Designing a nanobody against a DUF4351 protein

The target is a DUF4351 domain-containing protein from the cyanobacterial family Nostocaceae, and the sequence here may be one domain of it. The site is a mostly helical surface in the C-terminal half of that sequence.

Target sequence: MHIVTNWMEEGIEQGRRQGFELGINRGIEREKKLIVHLIKKKLGTIDAELETQIISLNLNVVERLAEATFDFSTVEDLRNWLDNL

Starting nanobody: QVQLVESGGGLVQAGGSLRLSCAASGSLSGIINPGWYRQAPGKQRELVATILNNGKIFYADSVKGRFTISRDNAKNTVYLQMNSLKPEDTAVYYCRHLKNTDDDAVGYWGQGTQVTVSS

In silico complex, binder last:
Amino acid sequence: MHIVTNWMEEGIEQGRRQGFELGINRGIEREKKLIVHLIKKKLGTIDAELETQIISLNLNVVERLAEATFDFSTVEDLRNWLDNL
Amino acid sequence: QVQLVESGGGLVQAGGSLRLSCAASGSLSGIINPGWYRQAPGKQRELVATILNNGKIFYADSVKGRFTISRDNAKNTVYLQMNSLKPEDTAVYYCRHLKNTDDDAVGYWGQGTQVTVSS
Repeated sequence: MHIVTNWMEEGIEQGRRQGFELGINRGIEREKKLIVHLIKKKLGTIDAELETQIISLNLNVVERLAEATFDFSTVEDLRNWLDNL
Repeated sequence: QVQLVESGGGLVQAGGSLRLSCAASGSLSGIINPGWYRQAPGKQRELVATILNNGKIFYADSVKGRFTISRDNAKNTVYLQMNSLKPEDTAVYYCRHLKNTDDDAVGYWGQGTQVTVSS
């Protein structure tokens, strides 16, 4: 009992917490990139500035954009959506 | 929550210059993409210039080479230096900041400042 120490448990928990946070952030970044890819499939090429604007938004907002994109016909619809946030 | 106040507009002859300022106050954490928009009579509001979250600067084609956006973080102020002004630059100029929150993104707008360029 005395050999298994708090330092080992603390190290494992901190490593798990750090890995969880990194995994969440990587997952968020991947989901945003996927949404941008789908927008490009529907609307065609979009300017790098629009892509940068989208990626800078929190994931919840990017997900709402993904839903709104079903109603878009042109890249100008995307720009108007972003301008009206 | 965030207040934006523009200044520096006015009447100027074609070829002249103006410098717009946008002072931001309030809860400024999470602010991204400070920028300038303009709206001419009877037209839709258009983006003129913005400082993107990756640090790169965007200019509308109609103002490239003539307008310069900059910021002073110590003063929480964004500037638009407008040179070689043309009558088609006549518009109300609006400062906009976007603020990310956990669940949303909210656009904040200034009251607008009139720029009139006479021929």

All structures and binding outcomes here are computed by a structure prediction model, not measured. Residues are numbered sequentially along each chain, without an antibody numbering scheme. Every replacement is in the nanobody, and each mutant is built from and compared with the best design so far, the incumbent.

1. Problem: What follows from N53D and F58Y in CDR2, together with D102G in CDR3? Solution: The mutant is a better predicted binder and becomes the incumbent. Binder residues 53 and 58 still rest against target S56 and E49, respectively, while the backbone hydrogen bond from residue 102 moves from target N60 to N58. Glycine's flexibility may let the loop settle differently, but no single replacement can be credited.

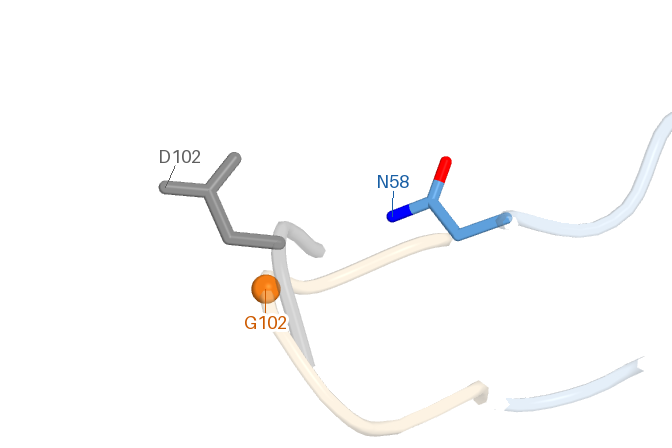
D102G beside target N58, with the old side chain in gray, the new residue in orange and the target in blue. These views use one predicted model apiece and draw its polar contacts as dashes; the text counts only contacts that most of the models share.

2. Problem: How does the CDR3 replacement L98V fare? Solution: It is predicted to be beneficial and is kept. Leucine lies against target L57 and L85, whereas the shorter valine only grazes L57. Elsewhere, binder L47 meets target E49 and the backbone of binder D104 hydrogen-bonds to target N58, although binder D103 loses its backbone bond to target R64. The benefit may come from this wider adjustment.

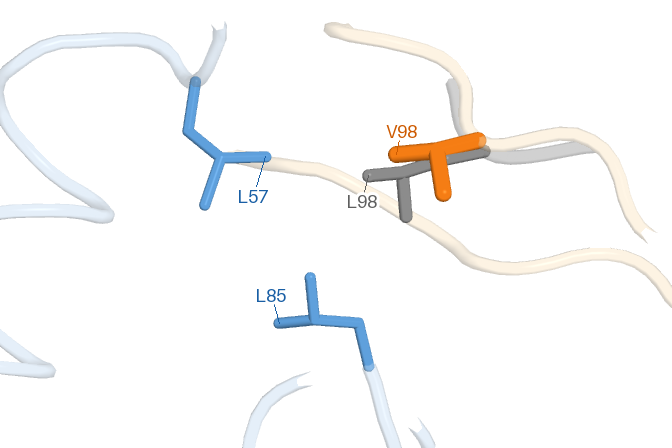
L98V with target L57 and L85.

3. Problem: What happens with N33L in CDR1, D53G in CDR2 and R96K in CDR3? Solution: This mutant is expected to be a far weaker binder and is set aside. L33 trades asparagine's hydrogen bond to target S56 for contact with Q53, and G53 only brushes the target. K96 still bonds to the backbone of target L82 and D83 but lacks arginine's packing against D83. Any of these losses could contribute.

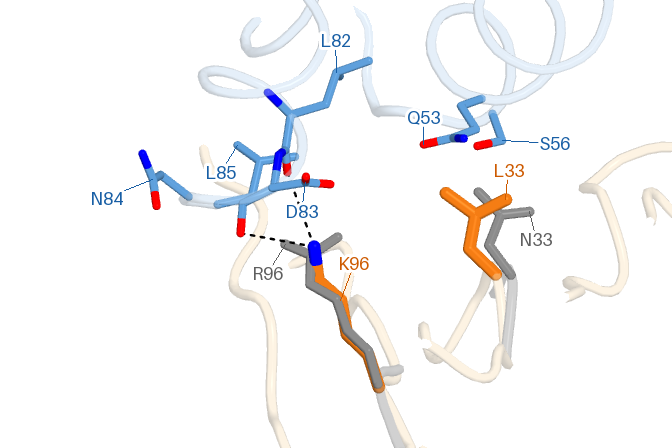
R96K and N33L with target Q53, S56 and L82 through L85.

4. Problem: How does CDR2 respond to L52Y, D53G and Y58R together? Solution: The mutant is far less likely to bind, by the model, and the incumbent stays. The old residues touch target E49, T52 and S56, but the mutant cannot be placed reliably, so its contacts cannot identify a cause.

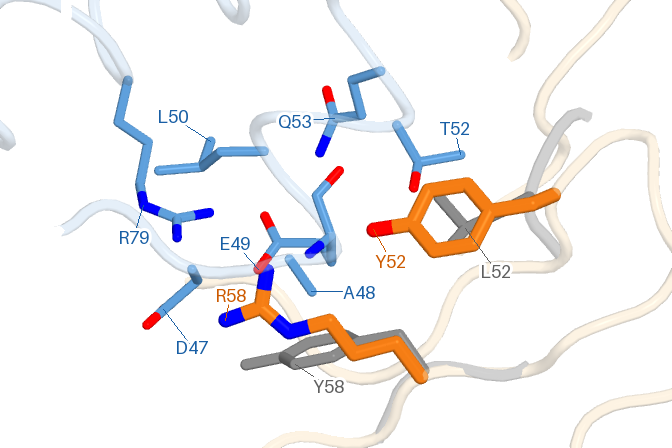
L52Y and Y58R laid onto the incumbent's pose, near target D47, E49, T52, Q53 and R79.

5. Problem: What about N33S, Y58R and D103N, one in each CDR? Solution: The result is a poorer predicted binder and is dropped. R58 gains a salt bridge with target D47 but also approaches the like charge of target R79. S33 loses the hydrogen bond to target S56, and N103 makes a backbone bond to target N60. Repulsion and the lost bond may outweigh the salt bridge.

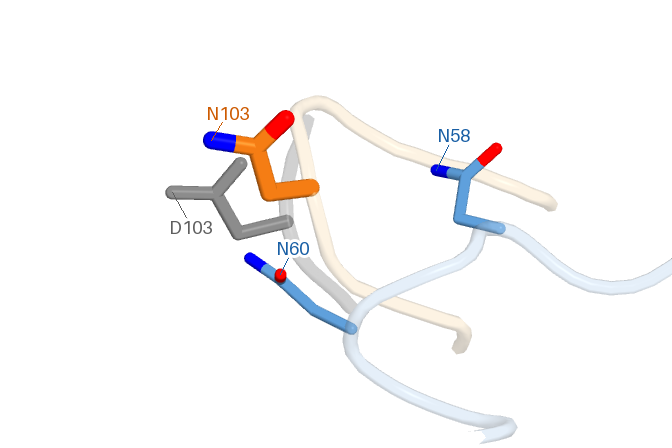
D103N with target N58 and N60.

6. Problem: What comes of L52H and D53Y in CDR2, plus A105M in CDR3? Solution: The combination is predicted to be strongly deleterious and is discarded. In the incumbent, A105 sits against target V61, where a long methionine might not fit. That is conjecture, since the mutant has no dependable placement and its CDR2 also changes.

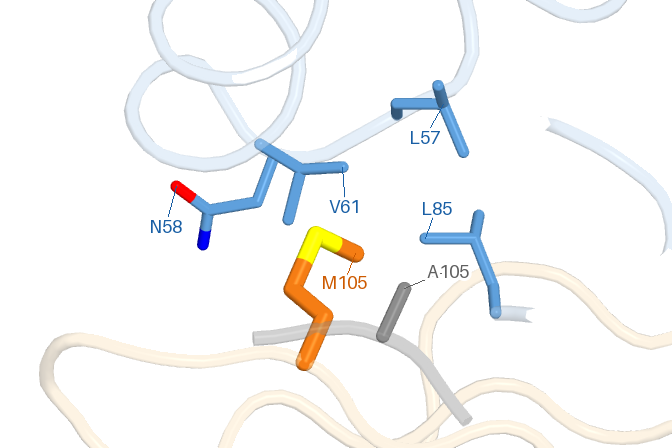
A105M with target L57, N58, V61 and L85.

7. Problem: What does A105V do alone? Solution: It gives a far poorer predicted binder, so alanine stays. Alanine's methyl group lies against target V61, and with valine the model finds no convincing bound arrangement. The space is probably too tight for a branched side chain, even a hydrophobic one.

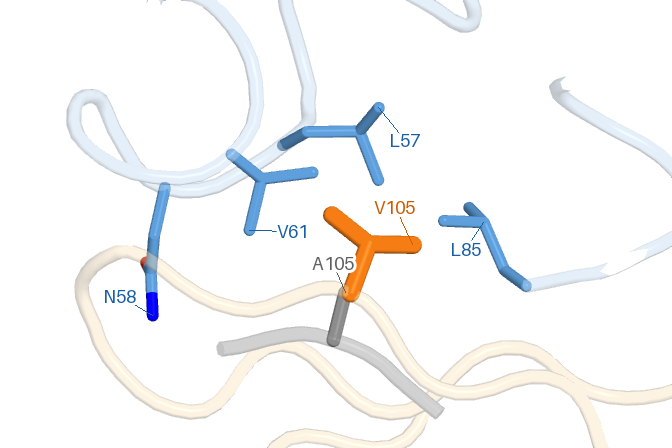
A105V laid onto the incumbent's pose, with target L57, N58, V61 and L85.

8. Problem: How does the design take Y58A in CDR2 with R96H in CDR3? Solution: A much weaker binder is expected, and neither replacement is kept. The mutant's position on the target is uncertain. Plausibly, alanine gives up the ring's contact with target E49, while histidine is too short to reach the backbone of target L82 and D83.

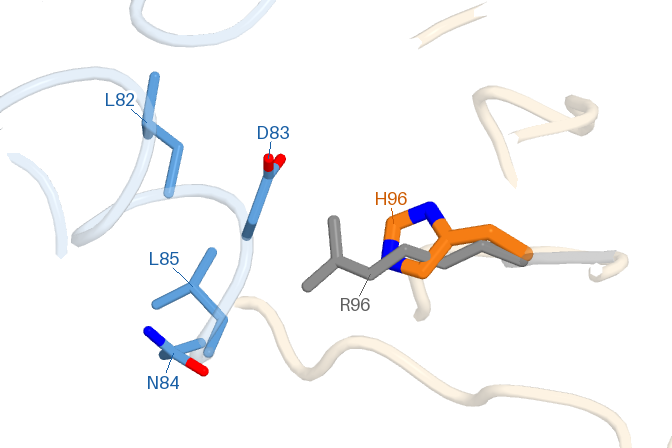
R96H laid onto the incumbent's pose, with target L82 through L85.

9. Problem: What is the effect of R96K by itself? Solution: It is predicted to be deleterious, and arginine remains. Lysine preserves the positive charge and the bonds to the backbone of target L82 and D83. However, packing against D83 disappears, as does the bond from binder D104 to target N58. Arginine's broad, flat guanidinium group seems to supply a fit that charge alone cannot.

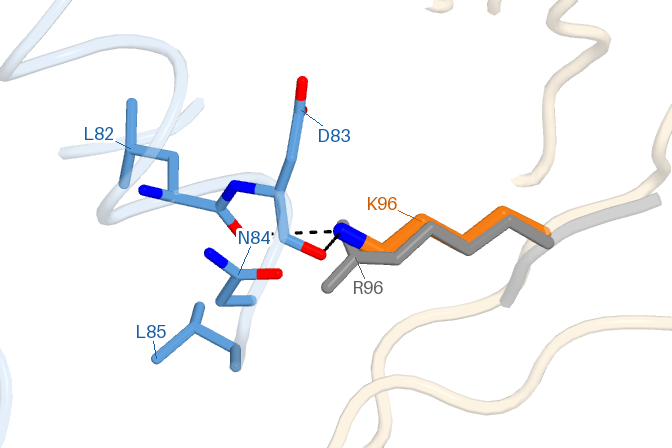
R96K with target L82 through L85.

10. Problem: Where do P34M in CDR1 and D103Q in CDR3 lead? Solution: This mutant is more likely to bind, by the model, and takes over as incumbent. Binder residue 34 has no lasting target contact in either form, and Q103 hydrogen-bonds to target N60 as aspartate does. Binder I32 gains contact with target L57, while binder N33 and L47 lose their respective links to target S56 and E49. These contacts do not clearly explain the gain.

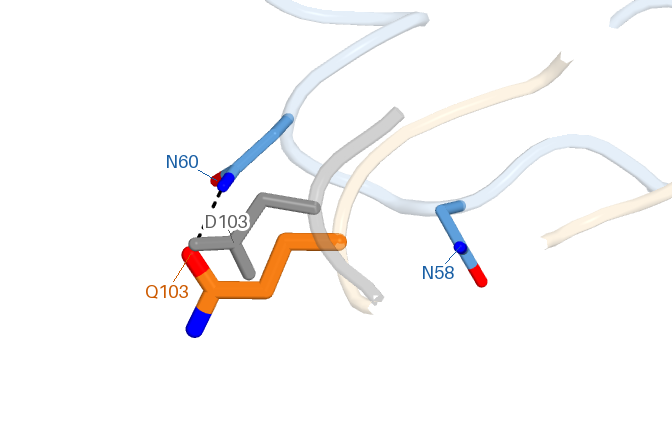
D103Q with target N58 and N60.

11. Problem: What if V98L now returns leucine to CDR3? Solution: The replacement is predicted to be about neutral, so valine stays. Leucine presses against target Q53, L57 and L85, where valine only skims the latter two. More contact does not necessarily make a better predicted binder.

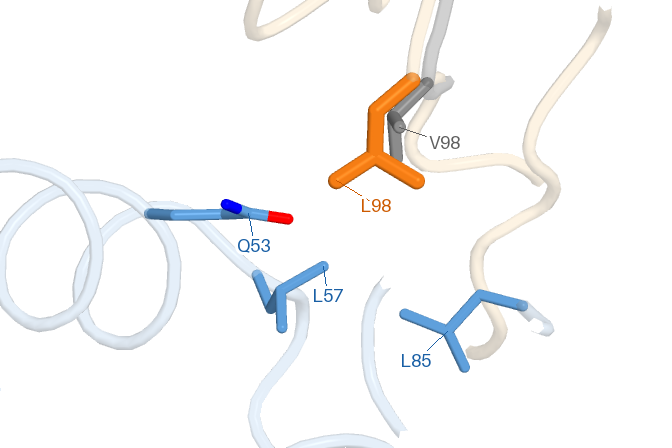
V98L with target Q53, L57 and L85.

12. Problem: How does L52Y in CDR2 behave on its own? Solution: The mutant is expected to be a stronger binder and becomes the incumbent. Tyrosine keeps leucine's contacts with target E49 and T52, extends to Q53, and hydrogen-bonds to E49 and to the backbone of E49 and Q53. Binder L47 and T50 also meet target E49, and binder Y58 reaches target A48, though binder D53 leaves target S56. A ring with a polar hydroxyl appears to suit this polar helix face. Mutant 4 may therefore have suffered from its other replacements or its different background.

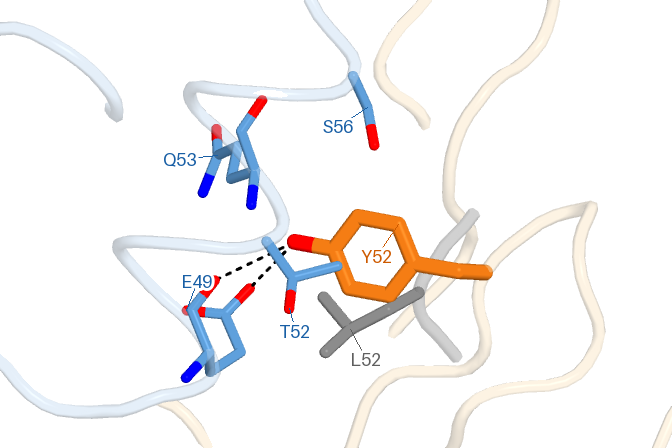
L52Y with target E49, T52, Q53 and S56.

13. Problem: What results from pairing Q103D with A105V in CDR3? Solution: The pair makes a far poorer predicted binder and is not adopted. V105 touches target L57 as well as V61, but D103 loses the hydrogen bond to target N60. Farther away, binder Y37 loses its bond to target D83, and binder Y52 loses much of its hold on target E49. Valine may be wedging the surfaces apart.

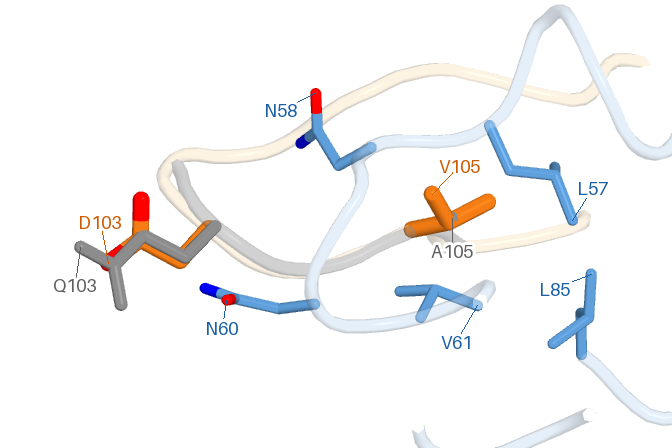
A105V and Q103D with target L57, N58, N60, V61 and L85.

14. Problem: What do Y52H and Y58M in CDR2 do alongside A105G in CDR3? Solution: By the model, the mutant is much less likely to bind, and the incumbent stands. Both tyrosines that cover target E49 and T52 are gone, as is the methyl group against target V61. No trustworthy complex emerges, and the effects cannot be separated.

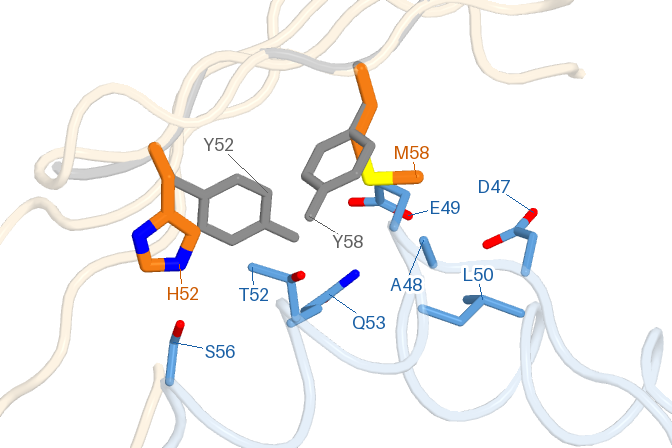
Y52H and Y58M laid onto the incumbent's pose, near target A48, E49, T52 and Q53.

15. Problem: How does Q103D fare alone? Solution: It is predicted to be roughly neutral, and glutamine is retained. Aspartate still lies against target N60 without the hydrogen bond, so that bond seems dispensable. This hints that P34M matters in mutant 10, although it is never tested alone.

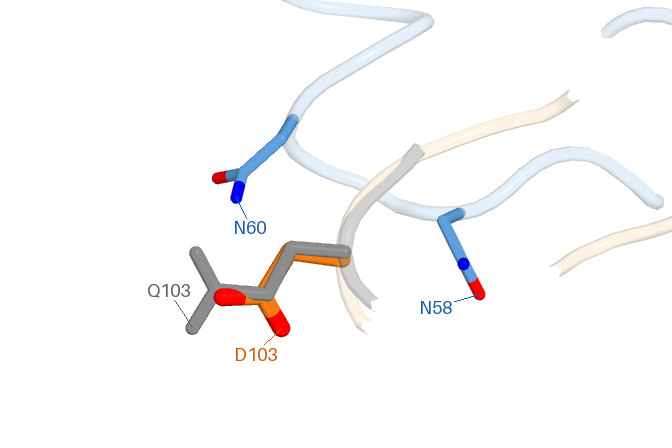
Q103D with target N58 and N60.

16. Problem: What does A105V alone do in the present incumbent? Solution: It is again predicted to be strongly deleterious and is rejected. Alanine's fit against target V61 gives way to a complex the model cannot settle on. Together with mutant 15, this points to valine as the main liability in mutant 13.

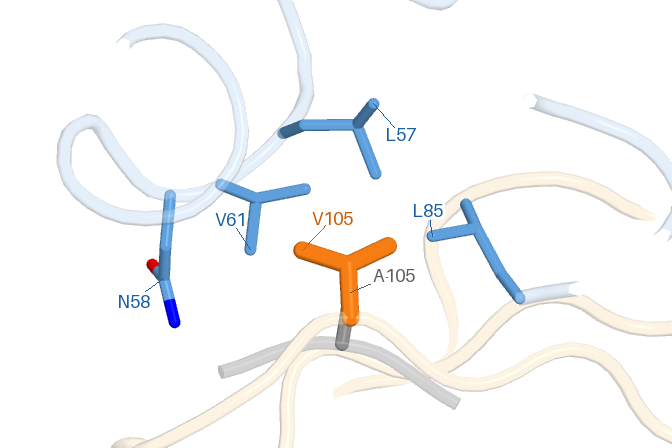
A105V laid onto the incumbent's pose, with target L57, N58, V61 and L85.

The best design is mutant 12, a far better predicted binder than the starting nanobody, with a confidently modelled interface. It carries P34M, L52Y, N53D, F58Y, L98V, D102G and D103Q.

Final nanobody: QVQLVESGGGLVQAGGSLRLSCAASGSLSGIINMGWYRQAPGKQRELVATIYDNGKIYYADSVKGRFTISRDNAKNTVYLQMNSLKPEDTAVYYCRHVKNTGQDAVGYWGQGTQVTVSS

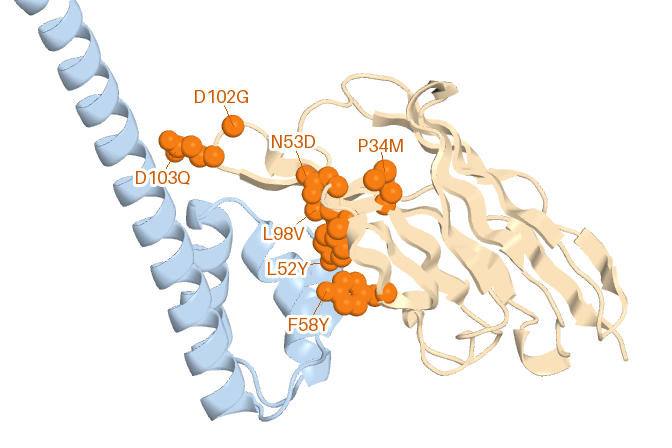
The final complex, with the target in pale blue, the binder in pale orange and the side chains that differ from the start as orange spheres.

Against the target helix from A48 to Q53, the predictions favor tyrosines at binder positions 52 and 58, offering both packing and hydrogen bonds, with the clearer evidence for 52. At the target's C-terminus they favor arginine at binder position 96, bonded to the backbone of target L82 and D83, with framework Y37 and W109 also meeting D83.

Along target S56 to R64, the favored CDR3 makes hydrogen bonds through N100 and the backbones of G102 and D104, pairs acidic D104 with target R64, and sets the small A105 against target V61. Binder positions 98 and 103 appear more tolerant, accepting valine or leucine and glutamine or aspartate in the later designs. The predictions argue against extra bulk at binder position 105, against even lysine in place of R96, and, less certainly, against removing the CDR2 tyrosines.